# Side-chain choices in an antibody Fv designed against dTDP-4-dehydrorhamnose 3,5-epimerase

The target was bacterial dTDP-4-dehydrorhamnose 3,5-epimerase.

Target sequence (residues unprefixed): MIKGVMLTPLSIVPVPEGDVLHAIRADSPGFRDFGEAYFSTVGHGRVKAWKRHRRMTLNIVVPVGEILFAIHDDREGSVSRGQTQSVILSRDNYRRLTVAPGLWMGFQGLEEGLNLLLNVADLMHDPAEADRLAPEAIAFDWETT

Starting Fv (heavy chain H: and light chain L:, each numbered sequentially): VH: QVQLQESGPGLVKPSETLSLTCTVSGFSVSKYFLHWVRQAPGKGLEWLGVIDYKRKTYYNTPFTSRLTISVDTSKNQFSLKLSSVTAADTAVYYCARLVRLAFDHWGQGTLVTVSS VL: EIVLTQSPDFQSVTPKEKVTITCRASQSINMLLHWYQQKPDQSPKLLIKHADFLESGIPSRFSGSGSGTDFTLTINSLEAEDAATYYCQQGTIYPYTFGQGTKLEIK

Modelled complex:
Amino acid sequence: MIKGVMLTPLSIVPVPEGDVLHAIRADSPGFRDFGEAYFSTVGHGRVKAWKRHRRMTLNIVVPVGEILFAIHDDREGSVSRGQTQSVILSRDNYRRLTVAPGLWMGFQGLEEGLNLLLNVADLMHDPAEADRLAPEAIAFDWETT
Amino acid sequence: QVQLQESGPGLVKPSETLSLTCTVSGFSVSKYFLHWVRQAPGKGLEWLGVIDYKRKTYYNTPFTSRLTISVDTSKNQFSLKLSSVTAADTAVYYCARLVRLAFDHWGQGTLVTVSS
Amino acid sequence: EIVLTQSPDFQSVTPKEKVTITCRASQSINMLLHWYQQKPDQSPKLLIKHADFLESGIPSRFSGSGSGTDFTLTINSLEAEDAATYYCQQGTIYPYTFGQGTKLEIK
Repeated sequence: MIKGVMLTPLSIVPVPEGDVLHAIRADSPGFRDFGEAYFSTVGHGRVKAWKRHRRMTLNIVVPVGEILFAIHDDREGSVSRGQTQSVILSRDNYRRLTVAPGLWMGFQGLEEGLNLLLNVADLMHDPAEADRLAPEAIAFDWETT
Repeated sequence: QVQLQESGPGLVKPSETLSLTCTVSGFSVSKYFLHWVRQAPGKGLEWLGVIDYKRKTYYNTPFTSRLTISVDTSKNQFSLKLSSVTAADTAVYYCARLVRLAFDHWGQGTLVTVSS
Repeated sequence: EIVLTQSPDFQSVTPKEKVTITCRASQSINMLLHWYQQKPDQSPKLLIKHADFLESGIPSRFSGSGSGTDFTLTINSLEAEDAATYYCQQGTIYPYTFGQGTKLEIK
């Protein structure tokens, strides 16, 4: 497994009027600090890739739909350099994905309807802190549509 | 429509190089992850390695010094070479395509026997 | 790296019965487990991907379940044509690995 990628099981608490989907607490594994939180969507078969944060730790949950994540390790001196790890998140496989700084990440929507992630980051957005590459720049088996 | 077909010599002498070609139709080798898997007679499946559409390879640990996977986009083919073979390399060799992280299409397989 | 252990290795089964095959991973592979069917002298055929997604054209009597380290393939009403060897495979990280196989035979 790639060092700096962690999956934490999460609870869904049944409530008659609608379930409570836990996301993150200050004492949760992978939590470092709070900088910002945002939702991102991705359409069926559509790909958003690749982004690398130099300093930010990501904590991601998928409460609606199903999203395939690819994490690629190109860090100098890493024992897993050249590896890509695949993770699928959904409400039915409800877990938080933590991604350490320095790793490339992309994702693809798998559901026909809405695919929604929440990211809780330990730093506020800073465009100078992130690197980007086109989806084809790092080979990954995205679903062909 | 999508098809993969292995070809190459069925008999290889010990210490020589096993060489196979996978010819594909219904898709382009330049757009997919392309894998080799083998199965010794009466045994299970063994993953050998992969070449991606940027021609980067990853080989299973036991084969890192002996295995070469390459692609020929002009012929829509990809190939396997395994050097310094022994009787332990006798197997049916499959080429396979990866889609959505699973092997959705496999070739028919070709038996390669390593024998004097 | 990731070892997949199937159970049982072999099972002799009667048509119409429910069959359950398990696959255990040496570490979490999330949902990235796939099941293949291989009939004698044939190539493997993808049955289920991502633990529980039935591949197009596969009969609905096949189903998959599990996540993390423990996975199950179920055949709800066995047909004679289901006599084959079944393999699980992890696709989360290289090197990809297969289970040792489960052979089903008809009584």

Every structure and every effect on binding was predicted by computation, not measured.

## The rim of CDR-H2 and the CDR-L3 backbone

The first candidate, H:p.Lys54Leu, produced a large predicted gain. In CDR-H2, H:Lys54 had rested against target Ala137 and Ala139. The leucine lay against Ile138 and Ala139, and elsewhere H:Leu101 added a contact with Asp141. This nonpolar patch probably suited a hydrocarbon side chain better than a charged one. The candidate became the parent sequence, the background for further mutations.

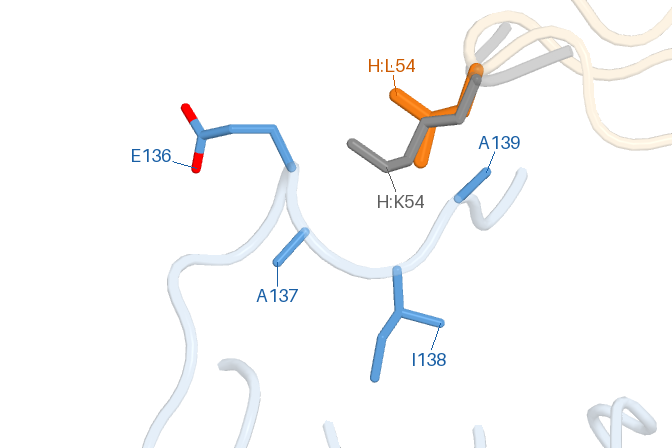
H:p.Lys54Leu beside target Ala137, Ile138 and Ala139, with the old side chain gray, the new one orange and target residues blue. These views use one predicted model apiece and draw its polar contacts as dashes; only those that persist from model to model count as bonds in the text.

L:p.Thr92Phe, in CDR-L3, was strongly disfavored by the calculation. Threonine had made two hydrogen bonds to the backbone of Ser86. Phenylalanine kept only the one between main chains, while reaching Met1, Leu7 and Gln85, and H:Leu101 stopped packing against Asp141. The added nonpolar surface apparently could not repay the missing hydroxyl or the cost of fitting a ring.

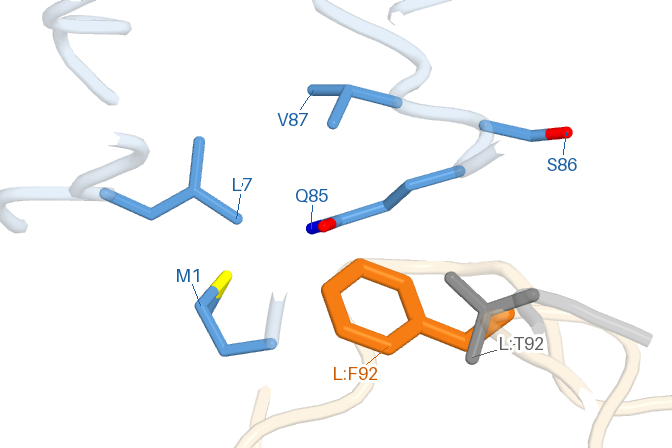
L:p.Thr92Phe with target Met1, Leu7, Gln85 and Ser86.

The pair H:p.Lys56Val + L:p.Ser28Asn gave a large predicted loss. In the parent sequence, H:Lys56 of CDR-H2 had no lasting target contact, and L:Ser28 of CDR-L1 only grazed Met1. The candidate could not be placed reliably on the target, a result these sparse contacts did not explain.

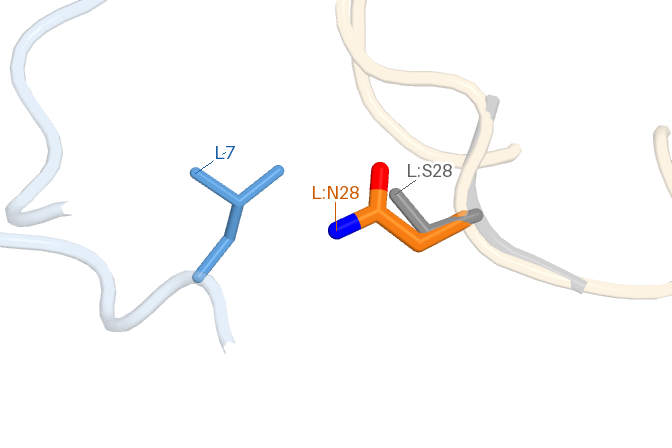
L:p.Ser28Asn near target Leu7, superimposed on the parent pose.

## CDR-H3 and the light-chain loops along the target strand

H:p.Leu101His led to a large predicted loss. This CDR-H3 leucine had nestled against Leu68, Phe140 and Asp141, with its backbone hydrogen-bonded to Asp141. Histidine left the binding mode uncertain. Its flat, polar ring may have been a poor partner for the hydrophobic Leu68 and Phe140.

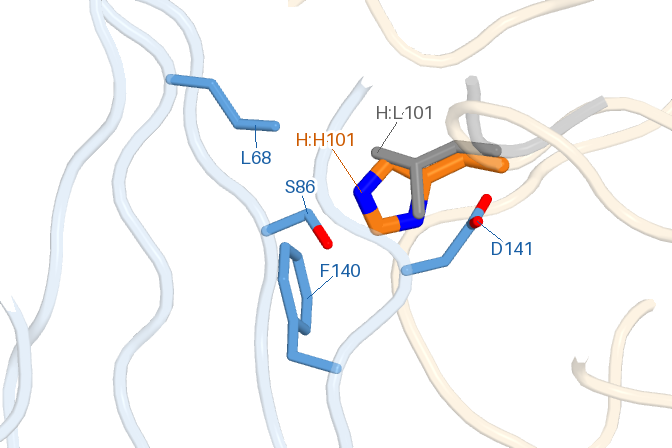
H:p.Leu101His laid onto the parent pose, with target Leu68, Phe140 and Asp141.

The calculation strongly disfavored L:p.Asn30Glu in CDR-L1. Asparagine had touched Leu7 and Val87 and hydrogen-bonded to the backbone of Ile88, whereas glutamate yielded no dependable pose. Being longer, charged and unable to donate a hydrogen bond, its side chain probably could not stand in for the amide.

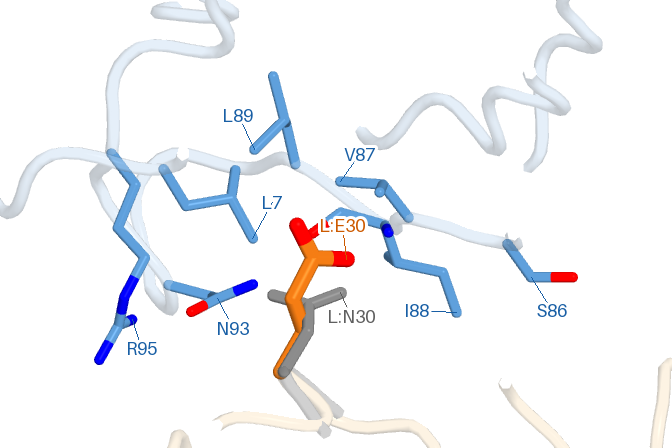
L:p.Asn30Glu overlaid on the parent pose, near target Leu7, Val87 and Ile88.

With H:p.Val99Ile + L:p.Ile93Met came a predicted loss. H:Val99 in CDR-H3 had brushed Asp141 and Thr144, and isoleucine brushed only Asp141. In CDR-L3, methionine retained the contacts of L:Ile93 with Met1 and Gln83. H:Leu101 lost its packing against Asp141, hinting at a subtly poorer fit that could not be assigned to either mutation.

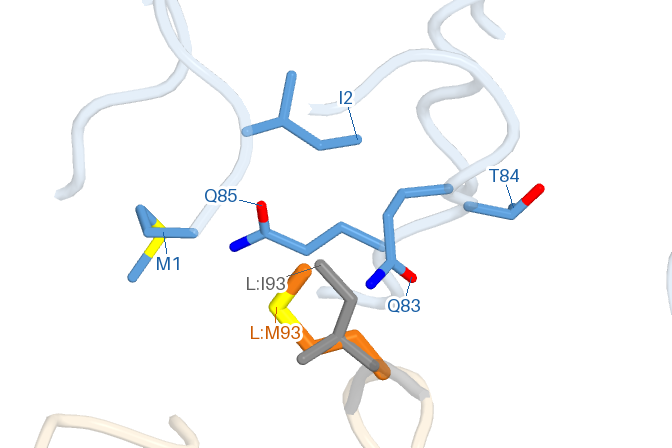
L:p.Ile93Met beside target Met1 and Gln83.

L:p.Leu32Gln + L:p.Thr92Ala was heavily disfavored. L:Leu32 of CDR-L1 had covered Ser86 and Ile88, and L:Thr92 had bonded to the Ser86 backbone. No trustworthy pose emerged for the pair. It removed both a hydrophobic side chain and a hydroxyl facing the same target strand, and either change, or both, could have been responsible.

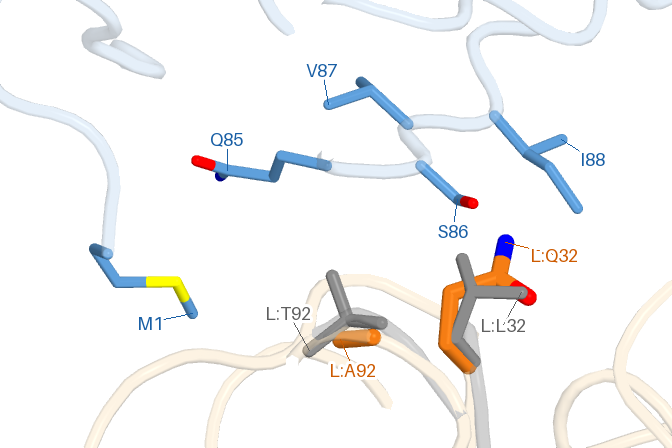
L:p.Leu32Gln + L:p.Thr92Ala placed on the parent pose, along target Gln85 to Ile88.

A large predicted loss followed H:p.Leu98Lys in CDR-H3. Leucine had leaned on Asp141, but lysine scarcely reached it. H:Arg100 and H:Leu101 each lost a backbone hydrogen bond to Asp141, and H:Leu101 also parted from Phe140. A positive charge near an aspartate thus did not guarantee a salt bridge, and the long side chain seemed instead to unsettle the loop.

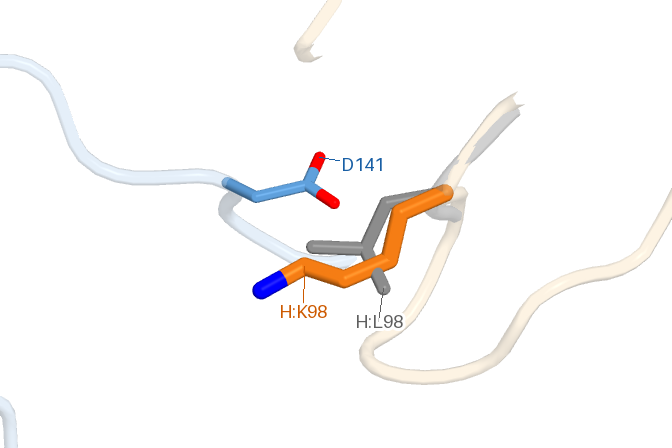
H:p.Leu98Lys with target Asp141.

## CDR-L1 around Ile88

L:p.Leu32Met was disfavored by the calculation. Methionine kept leucine's contacts with Ser86 and Ile88 and added Val87, so the contacts alone did not account for the result. One possibility is that a flexible, unbranched chain costs more to hold in place than a branched one.

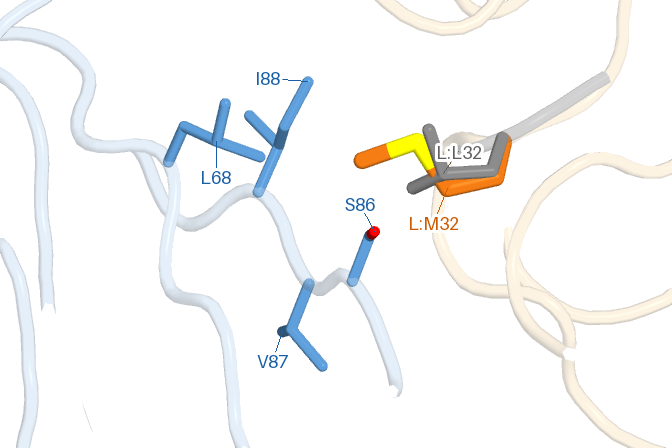
L:p.Leu32Met against target Ser86, Val87 and Ile88.

One position earlier, L:p.Met31Ile yielded a predicted gain. Both side chains contacted Ile88 and Asn93, leaving no change of partners to explain it. Isoleucine, branched close to the backbone, may have offered a similar nonpolar surface with less freedom to lose. The mutation was carried into the parent sequence.

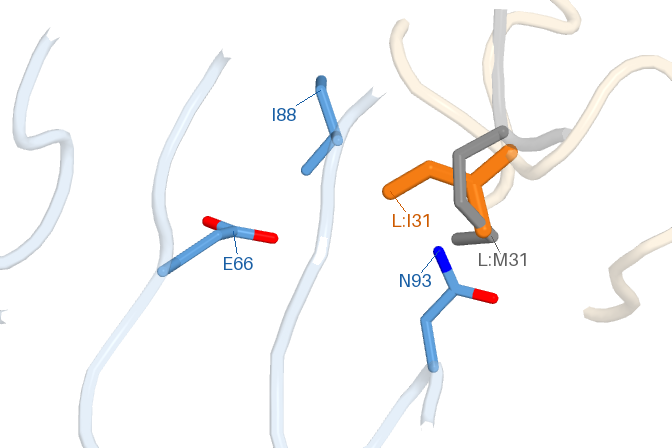
L:p.Met31Ile with target Glu66, Ile88 and Asn93.

On that background, L:p.Asn30Met caused a large predicted loss. Here asparagine had touched Leu7 and hydrogen-bonded to both Asn93 and the Ile88 backbone. Methionine lay against Leu7 and Val87 without either bond, and H:Leu101 lost contact with Phe140. Together with the glutamate result, this suggested that the short amide mattered more than added bulk.

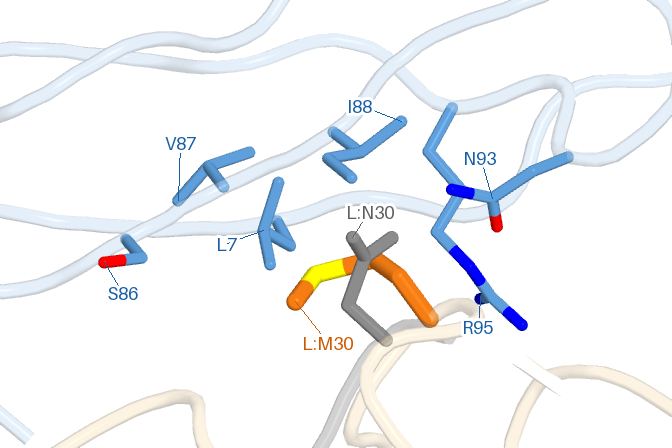
L:p.Asn30Met among target Leu7, Val87, Ile88 and Asn93.

## The target's acidic residues and the nearby strand

The calculation sharply disfavored H:p.Arg100Asn + L:p.Asn30Asp. H:Arg100 of CDR-H3 had formed a salt bridge with Glu143 and a backbone hydrogen bond to Asp141, while L:Asn30 had bonded to Ile88 and Asn93. The candidate's placement was unreliable. Removing a positive charge and adding a negative one plausibly clashed with this acidic site, although the two effects were not separated.

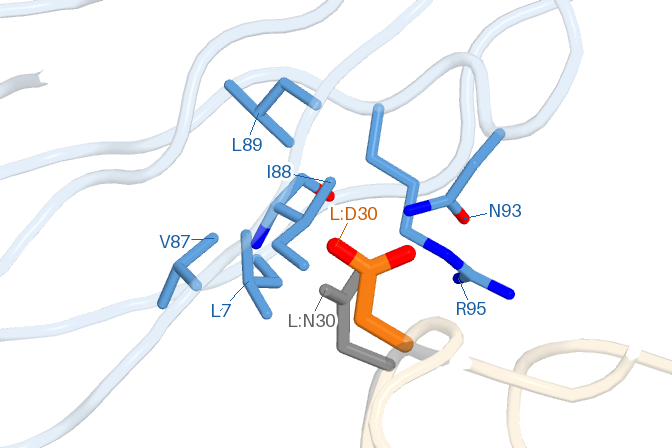
L:p.Asn30Asp superimposed on the parent pose, near target Leu7, Ile88 and Asn93.

H:p.Leu98Ser + L:p.Phe53Lys was strongly favored. Serine replaced leucine's packing against Asp141 with a hydrogen bond. In CDR-L2, where phenylalanine had lacked a stable contact, lysine formed a salt bridge with Glu66. CDR-H3 also engaged more widely: H:Val99 met Glu143, and H:Arg100 reached Leu68 and hydrogen-bonded to Gln108, though H:Leu101 no longer packed against Asp141. Each mutation gave a carboxylate a polar partner, so neither could take sole credit. Both entered the parent sequence.

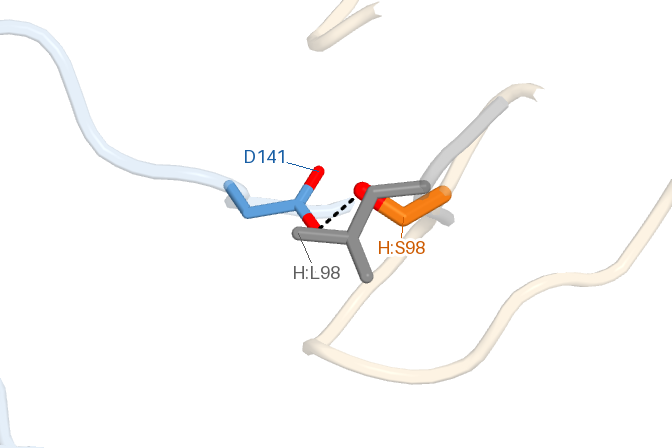
H:p.Leu98Ser beside target Asp141.

Back in CDR-L1, L:p.Leu32Tyr brought a large predicted loss. Leucine had lain across Ser86, Val87 and Ile88, but with tyrosine no convincing complex was obtained. The rigid aromatic ring was probably too large for the space against the strand.

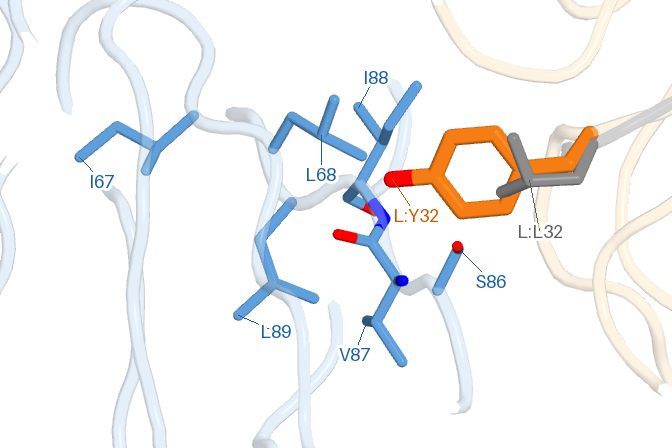
L:p.Leu32Tyr laid onto the parent pose, with target Leu68 and Ser86 to Leu89.

L:p.Leu32Ile was essentially neutral in the calculation. Isoleucine held Ser86 and Ile88 and gave up Val87, which L:Asn30 picked up, while H:Leu101 lost contact with Leu68. The position appeared to accept either branched aliphatic residue of this size. The parent sequence kept its leucine.

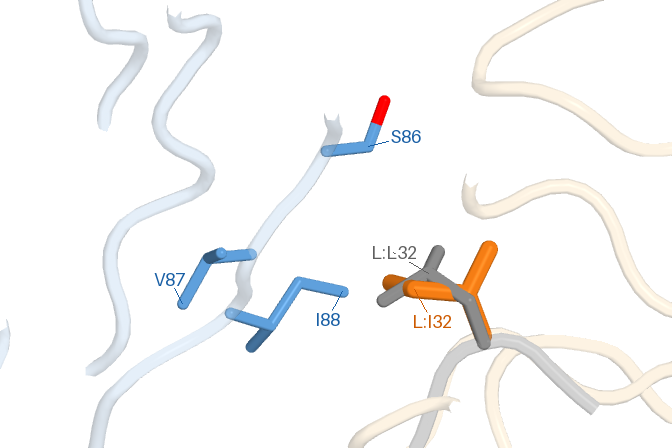
L:p.Leu32Ile next to target Ser86, Val87 and Ile88.

For H:p.Ser98Tyr, the outcome was a large predicted loss. Serine's hydrogen bond to Asp141 gave way to a glancing contact. H:Val99 lost Glu143 and H:Arg100 lost Leu68 and Gln108, and a new salt bridge from L:Lys49 to Glu143 did not compensate. As with lysine, a long side chain here seemed to disturb the seating of CDR-H3.

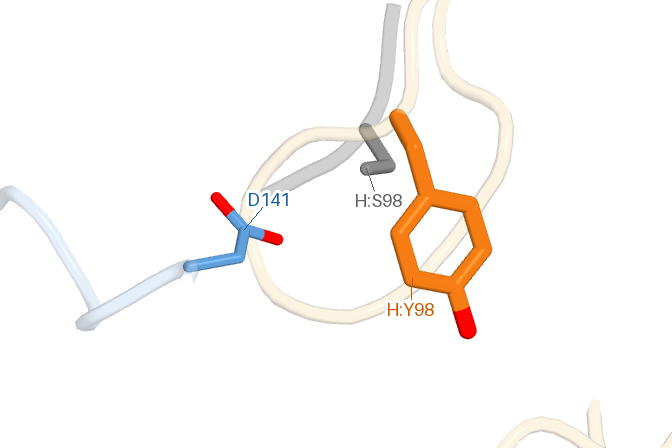
H:p.Ser98Tyr with target Asp141.

## The interface as a whole

The best-ranked candidate carried H:p.Lys54Leu + H:p.Leu98Ser + L:p.Met31Ile + L:p.Phe53Lys. It showed a large predicted gain over the starting Fv, and its interface was modelled with confidence.

Its sequence: VH: QVQLQESGPGLVKPSETLSLTCTVSGFSVSKYFLHWVRQAPGKGLEWLGVIDYLRKTYYNTPFTSRLTISVDTSKNQFSLKLSSVTAADTAVYYCARSVRLAFDHWGQGTLVTVSS VL: EIVLTQSPDFQSVTPKEKVTITCRASQSINILLHWYQQKPDQSPKLLIKHADKLESGIPSRFSGSGSGTDFTLTINSLEAEDAATYYCQQGTIYPYTFGQGTKLEIK

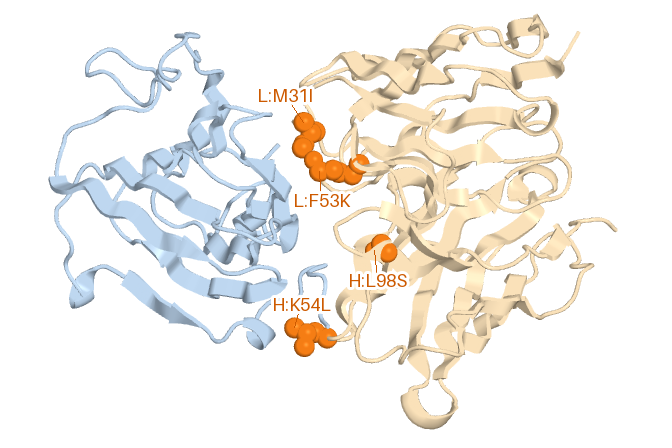
The whole final complex, with the target pale blue, the binder pale orange and side chains that differ from the start as orange spheres.

The predictions favored a binder that held two target segments, the stretch from Ile138 to Glu143 and the strand from Gln83 to Ile88. Around the first, they preferred leucines at H:54 and H:101 against nonpolar patches, with H:Arg100 pairing with Glu143. A small hydrogen-bonding serine at H:98 was favored jointly with a lysine at L:53 facing Glu66. H:Phe33 and H:Tyr53 also supplied contacts but were never varied.

Along the strand, the predictions favored short polar side chains able to bond to the target backbone, namely L:Asn30 and L:Thr92. Beside them belonged branched hydrophobic residues: isoleucine at L:31, and leucine or isoleucine at L:32.

The calculation disfavored long or aromatic side chains at H:98, a polar ring at H:101, methionine or tyrosine at L:32, and exchanging the hydrogen bonds of L:30 or L:92 for hydrophobic bulk. Both candidates with an acid at L:30 also fared poorly. Overall, predicted binding appeared to depend more on suitable size and well-placed polar groups than on extra contacts.